Recognizing the loops of a head decoration protein

A surface made largely of loops poses a particular chemical problem. On the head decoration protein from Enterobacterales, the site considered here is rich in alanine, glycine and proline, so an antibody Fv must recognize small nonpolar groups and exposed backbone among scattered charges. Every structure and outcome below reflects a computational model's view of the interface, not a laboratory measurement.

Target sequence: MAHIEEFVHHQPLGGSDDANTAIGAAEIAADTPALTPLMLDATKGLLMPWDGANAGTAIGVLALNVTAGQASVTYYKSGTFRTSDLLWPAGLSAEQKQNAFVGSAVSVN

Starting antibody: VH: QVQLVQSGAEVKKPGASVKVSCKAFGYTFTDSDIHWVRQAPGQGLEWVGWIRLSDGDTNYAQKFQGRVTMTRDTSISTAYMELSRLRSDDTAVYYCARETNGIQRIGIWGQGTMVTVSS VL: DIQMTQSPSSVSASVGDRVTIACRASESISRRFNWYQQRPGKAPQLLIYAADFLDSGVPSRFSGSGSGTDFTLTINSLQPEDFATYYCQQLLDPPLTFGGGTKLEIK

Predicted starting complex, target first:
């Protein structure tokens, strides 16, 4: 299993804030693309794709593609991202995307 | 085994309503969203709308706004689509499909429910 | 609404051929894009999500590419079971529109 953590400048950052990454424990059910918004599972505390349900519960952005079953992921815990570059859950309104990360160190524009 | 099982075929007259059910098996029902897609005979796929199963939030294609209602009953792991004021061009197979939590993976489809609207 | 234009509307090919199917969005949709296969009389099946992620259980002869407005589905070494209609879908903004379909016929 590859464990190399890489900072790739081509990341779709939408502002002047430096993005910071971390490695976190995760529960990934299916192959998941980089730039997927992430949340913490309320029960287990594991990172997983954000479900789009509650404003302010997206807390990070997946930094690298991950495969199903991967127990840890590299993610951006901070930074400013262009809304159009993130791989949102389907069906969200513009307002839901704008407010997804309110209260976290991540913002979108 | 993850699957979606839909209610049986319906024959309706213009002006009536139809309610199609979509029962989920083999996964935690509220960890996903359900899309509804229809296909008229010999035609392509048309998105009708979407319901988030965790909170019941919905989004409908504008052409169905005011005529479609999507609901769910989490106690029996079942999603519903109701279409009212039916007309002949609503004749189609109606599919429910599951989106894997948050990643656009619409990977599990029901078998489809034929709705025929005729006078 | 975002329009999805598929081409060609139909294609005939032989077993073993390489086939490509194109889909164009009327505005940039980044990678908010899926491909589906529908065999006659069956429900659609997901092939590819997020433009180039192969869904679980889909044969590796299928691949997707593209970002923005222009997307392709490629089938390498066409098999008899690939006789089907293929649809693209944008997932950027509702209504989450499909392309008109491409019918693949095996010679």
């Amino acid at each position: 299993m590859a464990h190399i953590e890489e900072f790739v400048h081509h990341q779709p950052l939408g502002g002047s804030d430096d993005a910071n990454t971390a490695i976190g424990a995760a529960e990934i059910a299916a192959d998941t693309p980089a730039l997927t918004p992430l949340m913490l599972d309320a029960t287990k505390g594991l990172l997983m794709p954000w479900d789009g349900a509650n404003a302010g519960t997206a807390i990070g952005v997946l930094a690298l593609n991950v495969t199903a079953g991967q127990a840890s992921v590299t993610y951006y815990k901070s930074g400013t991202f262009r809304t159009s570059d993130l791989l949102w859950p389907a069906g969200l309104s513009a307002e839901q995307k704008q407010n997804a990360f309110v209260g976290s160190a991540v913002s979108v524009n | 085994q993850v699957q979606l099982v839909q209610s049986g075929a319906e024959v309706k007259k213009p002006g009536a309503s139809v309610k199609v059910s979509c029962k989920a098996f083999g996964y935690t029902f509220t960890d996903s969203d359900i899309h509804w897609v229809r296909q008229a005979p010999g035609q392509g796929l048309e998105w009708v709308g979407w319901i988030r199963l965790s909170d019941g939030d919905t989004n409908y294609a504008q052409k169905f706004q005011g005529r479609v209602t999507m609901t769910r009953d989490t106690s029996i792991s079942t999603a519903y689509m109701e279409l009212s004021r039916l007309r002949s061009d609503d004749t189609a197979v109606y599919y429910c499909a599951r989106e894997t939590n948050g990643i656009q993976r619409i990977g599990i489809w029901g078998q489809g429910t034929m709705v025929t609207v005729s006078s | 609404d975002i329009q999805m234009t598929q081409s060609p509307s139909s294609v005939s090919a032989s077993v073993g051929d390489r086939v490509t199917i194109a889909c164009r969005a009327s505005e940039s949709i980044s990678r908010r894009f899926n491909w589906y296969q529908q065999r006659p009389g069956k429900a659609p099946q997901l092939l590819i999500y997020a433009a180039d992620f192969l869904d679980s259980g889909v044969p590796s002869r299928f691949s997707g590419s593209g970002s923005g407005t222009d997307f392709t589905l490629t089938i390498n070494s066409l098999q008899p079971e690939d006789f089907a209609t293929y649809y693209c879908q944008q997932l950027l903004d509702p209504p989450l529109t499909f392309g008109g379909g491409t019918k693949l016929e095996i010679k």

Numbering is sequential along each chain. HC and LC mark the antibody's heavy and light chains, and unmarked residues belong to the target. Each candidate is made from, and compared with, the best design so far, called the template.

The first candidate swaps HC Asn59 to Asp, HC Asn101 to Gly, HC Gly102 to Asp and LC Arg32 to Ile, and is a far poorer predicted binder. In the template, HC Asn101 rests against Asp51, while LC Arg32 contacts Leu87 and hydrogen-bonds to the Trp88 backbone. The candidate has no reliable pose, so the cause remains open.

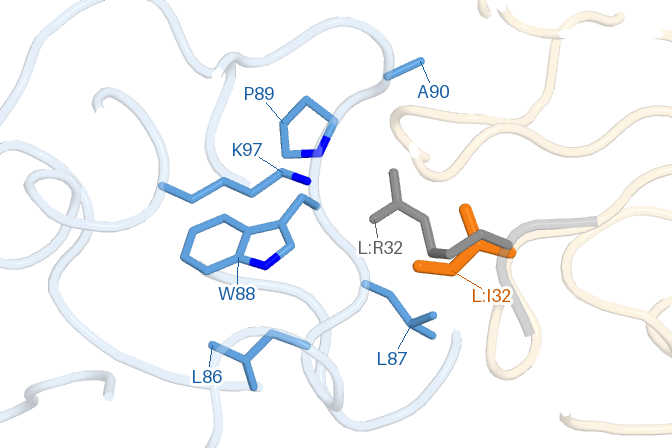
LC Arg32 to Ile, laid onto the template's pose near Leu87, Trp88 and Lys97, with the old side chain gray, the new one orange and target residues blue. Here and below, any dashes link polar atoms that lie close in one sampled model; the text goes by what most predictions agree on, which may be fewer bonds.

Swapping HC Asp33 to Ser in CDR-H1 is predicted to boost binding. Neither side chain steadily touches the target, suggesting an indirect effect. Elsewhere, HC Trp50 now meets Ala90, HC Gln104 bonds to the Trp88 backbone, and LC Arg32 is no longer close to the like-charged Lys97. This candidate becomes the template.

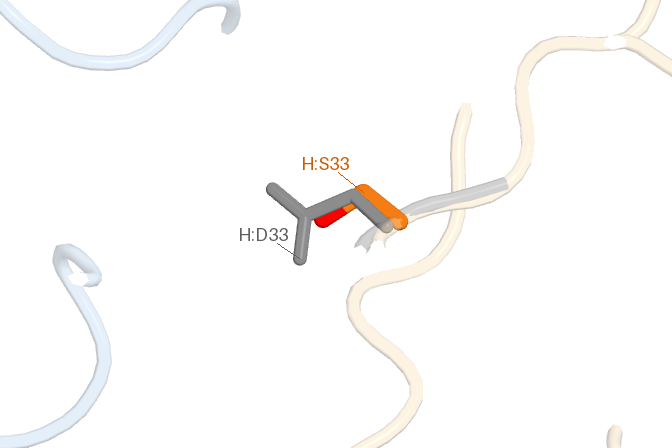
HC Asp33 to Ser, with no target residue near enough to draw.

In CDR-H3, HC Gly102 to Met is predicted to be neutral. Glycine only grazes the surface around Pro49 and Pro89, whereas methionine lies against Asp51 and Pro89. The added contact brings no evident advantage here, and the template stands.

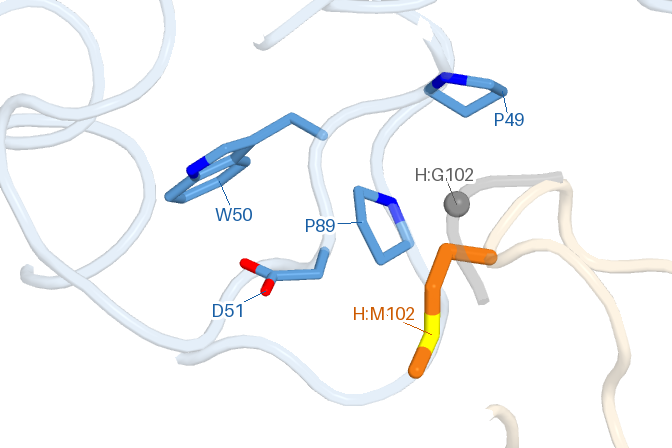
HC Gly102 to Met beside the target's Pro49, Trp50, Asp51 and Pro89.

Changing LC Pro94 to Thr in CDR-L3 is predicted to be tolerated, without gain. Both compact side chains sit against Gly91, so the proline ring appears dispensable for that contact. The template keeps proline.

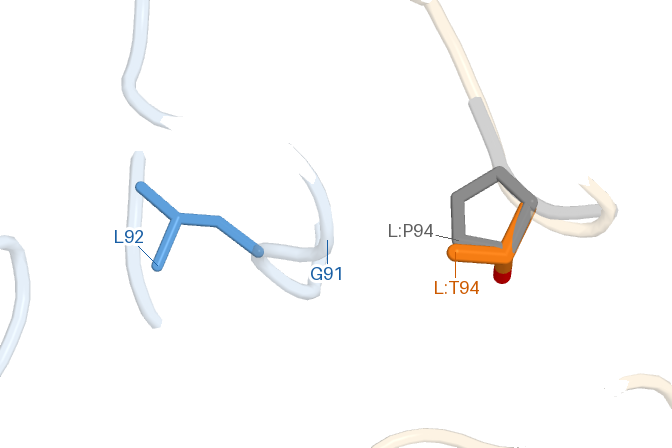
LC Pro94 to Thr beside Gly91 and Leu92.

Together, HC Ser54 to Gly and HC Glu99 to Tyr are predicted to diminish binding sharply. The CDR-H2 serine only brushes Ala53, but the CDR-H3 glutamate hydrogen-bonds to the Ala90 backbone. A bulky ring may fit poorly there, although no dependable pose emerges and neither swap is tested alone. Both are dropped.

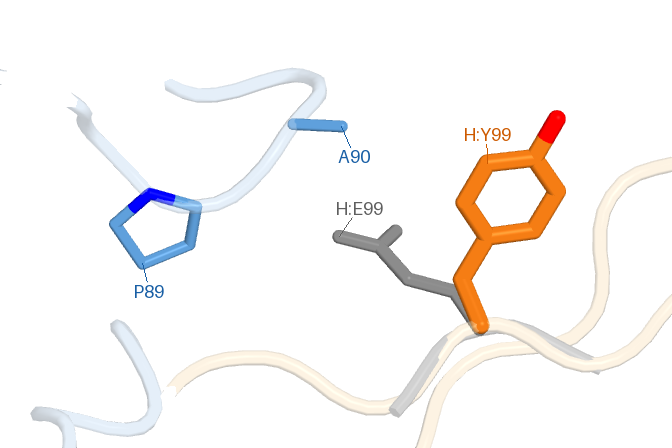
HC Glu99 to Tyr, laid onto the template's pose beside Pro89 and Ala90.

A candidate combining HC Glu99 to Met, HC Gln104 to Tyr, LC Tyr49 to Arg and LC Pro94 to Val is a much poorer predicted binder. In the template, the first three positions bond to the backbone of Ala90, Trp88 and Asp31, respectively, and the fourth touches Gly91. Disturbing these anchors together could explain why no credible pose is found. The template is unchanged.

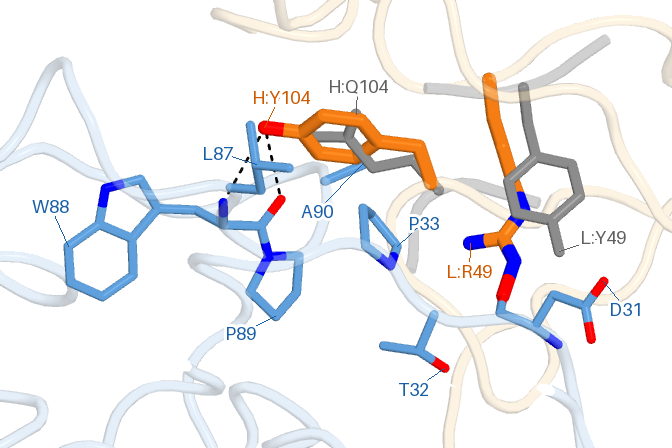
HC Gln104 to Tyr and LC Tyr49 to Arg, with Asp31, Pro33, Trp88 and Ala90.

On its own, LC Phe53 to Asn in CDR-L2 is predicted to be severely damaging. The phenyl ring covers Asp31, Thr32, Pro33 and Asn65, and with asparagine the antibody cannot be placed with confidence. A small polar amide probably cannot replace a broad nonpolar face against this proline-containing stretch. Phenylalanine stays.

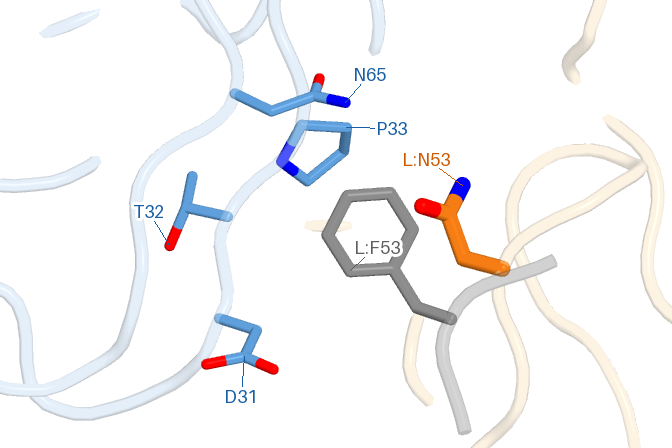
LC Phe53 to Asn among Asp31, Thr32, Pro33 and Asn65.

Pairing HC Arg105 to Phe with LC Pro94 to Leu is predicted to be very harmful. The CDR-H3 arginine lightly touches Ala30, while phenylalanine finds no steady partner; leucine preserves the Gly91 contact. New contacts form at Ser84 and Trp88, but HC Trp50 leaves Ala90 and HC Asn59 loses its bond to the Gly91 backbone. That exchange may be unfavorable, and the pair is set aside.

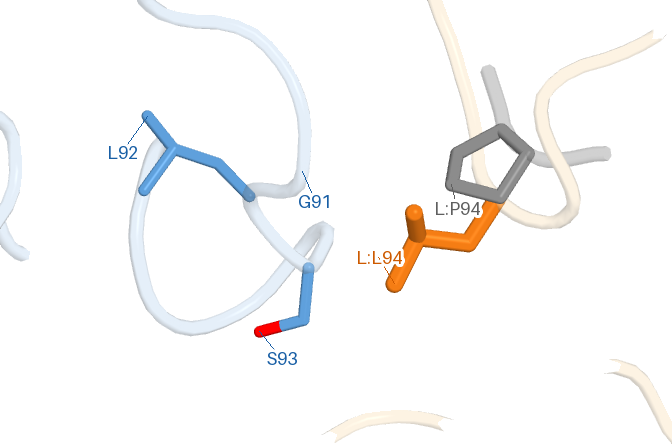
LC Pro94 to Leu beside Gly91, Leu92 and Ser93.

Pairing LC Arg32 to Leu with LC Pro94 to Leu is predicted to be highly beneficial. In CDR-L1, LC Leu32 gives up arginine's backbone bonds to Ser84 and Leu86 but stays against Leu87, while LC Leu94 covers Gly91. HC Glu99 gains packing against Ala90 as HC Trp50 loses it, and HC Gln104 adds a bond to the Leu87 backbone. A nonpolar match at Leu87 and a better seated CDR-H3 may account for the gain, though the credit belongs to the pair. Both swaps enter the template.

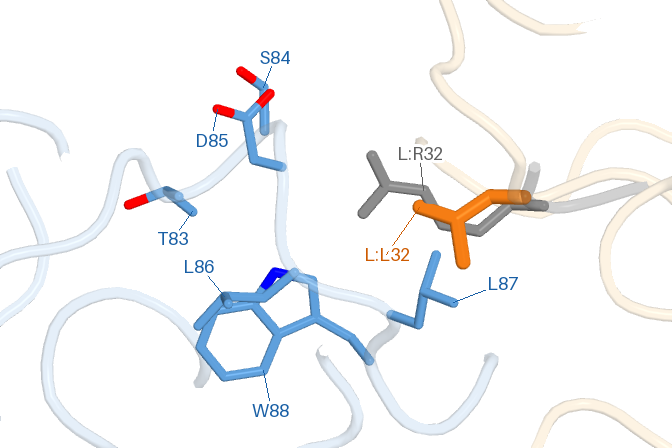
LC Arg32 to Leu beside Ser84, Leu86, Leu87 and Trp88.

Within CDR-H3, HC Thr100 to Ile, HC Gly102 to Met, HC Ile103 to Val and HC Gln104 to Asn jointly give a poorer predicted binder. Isoleucine loses threonine's faint touch on Ala30, methionine reaches Asp51, and valine contacts Thr32 as well as Pro49. Asparagine keeps the Trp88 backbone bond but trades Leu87 for Ala90. These contacts do not clearly explain the decline, and the set is not kept.

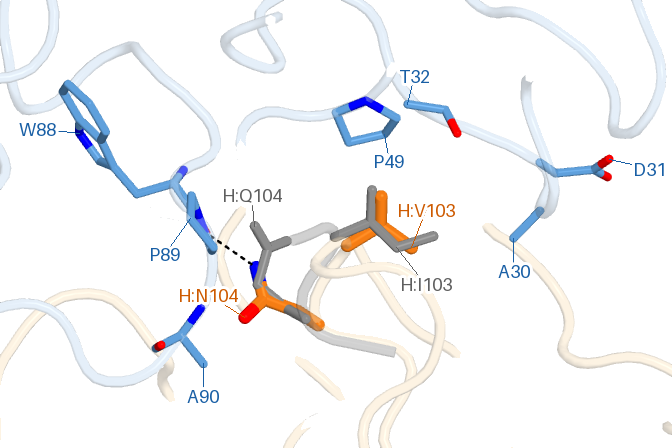
HC Gln104 to Asn and HC Ile103 to Val, with Thr32, Pro49, Trp88 and Ala90.

The swaps LC Arg31 to His and LC Tyr49 to Asn are together predicted to be strongly deleterious. Histidine in CDR-L1 engages Asp85 and Leu87, where arginine only skimmed Leu87. In the framework, however, the short asparagine loses tyrosine's bond to the Asp31 backbone, and HC Gln104 also loses its Leu87 bond. These losses may outweigh the new contacts. The template remains as it was.

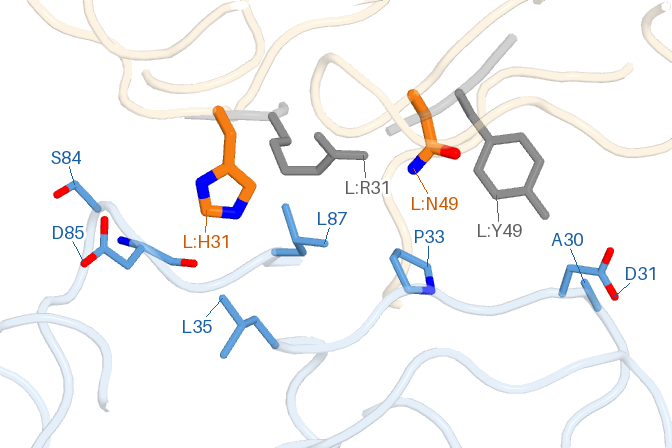
LC Arg31 to His and LC Tyr49 to Asn, with Asp31, Pro33, Asp85 and Leu87.

Made alone on the current template, HC Gly102 to Met is predicted to be helpful. Methionine again replaces glancing contacts with packing against Asp51 and Pro89, but now HC His35 also meets Ala90, HC Trp50 meets Leu92 and HC Asn101 meets Ala30. Since this swap was neutral before the two LC leucines arrived, its value seems to depend on how the surrounding loops sit. It joins the template.

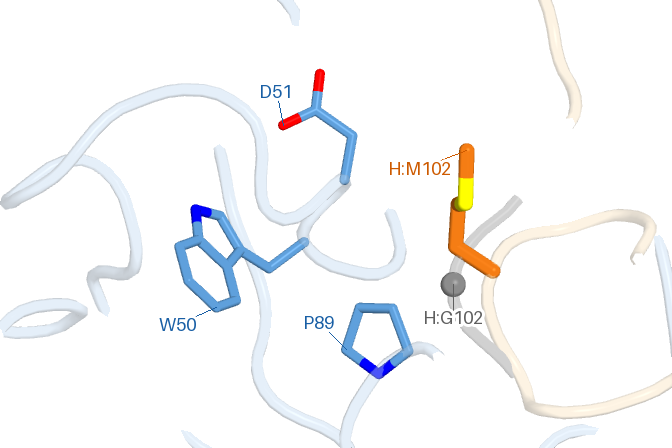
HC Gly102 to Met beside the target's Trp50, Asp51 and Pro89.

Swapping LC Leu94 to Thr is predicted to diminish binding greatly. Threonine hardly reaches Gly91, which leucine covers. The HC Trp50 contact with Leu92, the HC Asn101 contact with Ala30 and the HC Asn59 bond to Gln96 also disappear. In this template the longer side chain apparently supports the wider interface, and it is retained.

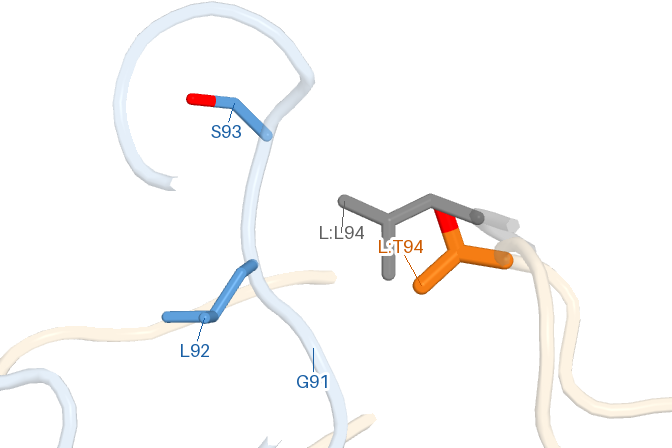
LC Leu94 to Thr beside Gly91, Leu92 and Ser93.

With HC Arg52 to Asp and LC Leu94 to Phe, the candidate is a far poorer predicted binder. The template's CDR-H2 arginine bonds to the Gly52 backbone and leans on Ala53. Aspartate might repel nearby Asp51, or phenylalanine might crowd Gly91, but without a trustworthy pose both ideas are conjecture. Neither swap is kept.

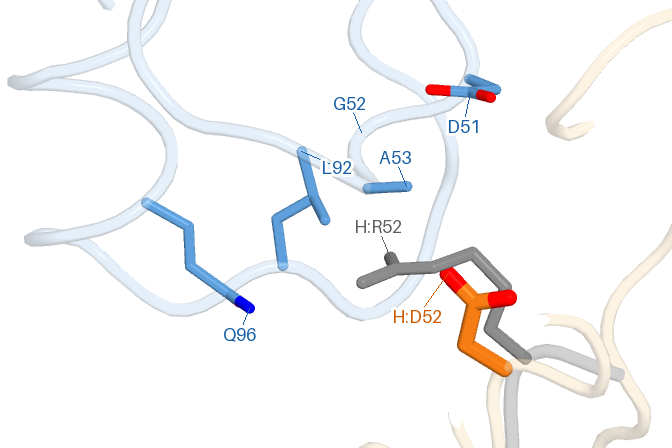
HC Arg52 to Asp, laid onto the template's pose near Asp51, Gly52 and Ala53.

The combination of HC Arg52 to Leu, HC Asp55 to Asn, LC Leu32 to Asn and LC Leu94 to Thr is predicted to be advantageous. HC Leu52 loses the Gly52 bond but stays against Ala53, and HC Asn55 bonds to the backbone of Ala53, which aspartate scarcely touched. LC Asn32 exchanges Leu87 packing for a bond to the Ser84 backbone. Amides both donate and accept hydrogen bonds, which may suit these exposed peptide groups. LC Thr94 holds the Gly91 contact in this setting, and packing grows at Pro89 and Ala90, although HC Gln104 loses its Leu87 bond. No single swap can be credited, and all four are carried forward.

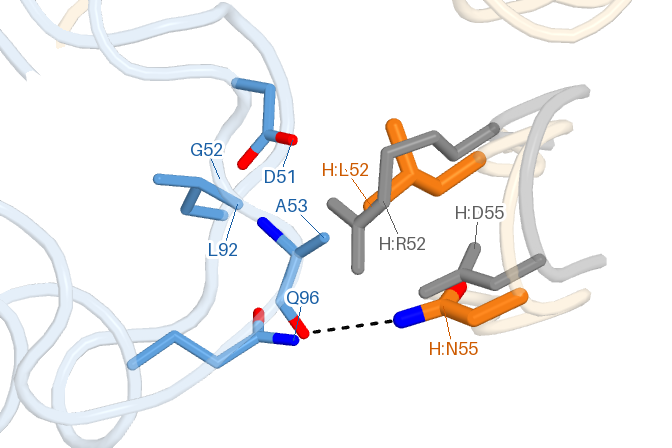
HC Arg52 to Leu and HC Asp55 to Asn near Gly52, Ala53 and Gln96.

This candidate is the best overall, a far better predicted binder than the starting antibody, with a confidently modelled interface. It differs from the start by HC Ser33, HC Leu52, HC Asn55, HC Met102, LC Asn32 and LC Thr94.

Final antibody: VH: QVQLVQSGAEVKKPGASVKVSCKAFGYTFTDSSIHWVRQAPGQGLEWVGWILLSNGDTNYAQKFQGRVTMTRDTSISTAYMELSRLRSDDTAVYYCARETNMIQRIGIWGQGTMVTVSS VL: DIQMTQSPSSVSASVGDRVTIACRASESISRNFNWYQQRPGKAPQLLIYAADFLDSGVPSRFSGSGSGTDFTLTINSLQPEDFATYYCQQLLDTPLTFGGGTKLEIK

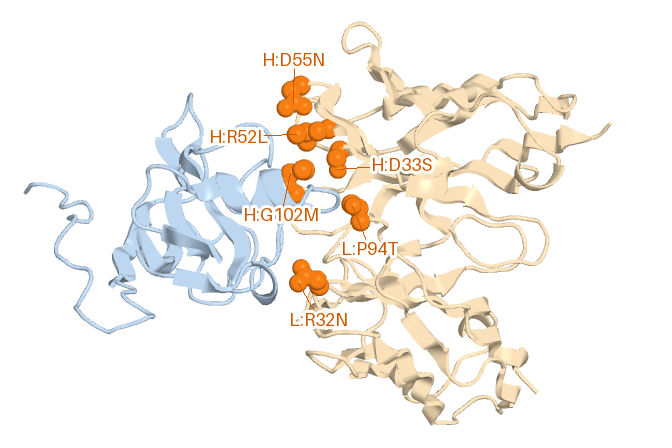
The whole final complex, with the target pale blue, the antibody pale orange and side chains that differ from the start as orange spheres.

Against this target, the predictions favor polar side chains that reach exposed backbone: HC Glu99 and HC Trp50 at Ala90, HC Gln104 at Trp88, HC Asn59 at Gly91 and LC Tyr49 at Asp31, joined by HC Asn55 and LC Asn32. Support for these comes from modelled contacts and grouped swaps. HC Asp57 bonds to Gln96 and LC Asp93 pairs with Lys97, though neither is varied. Single swaps speak more directly for an aromatic face at LC 53, serine over aspartate at HC 33 and, with suitable neighbors, methionine at HC 102 against Pro89.

The predictions disfavor a small polar residue at LC 53, and combinations that replace HC Glu99 or LC Tyr49 or put aspartate at HC 52 or HC 102. At LC 94 they favor a side chain that stays against Gly91, and whether threonine suffices depends on the rest of the interface.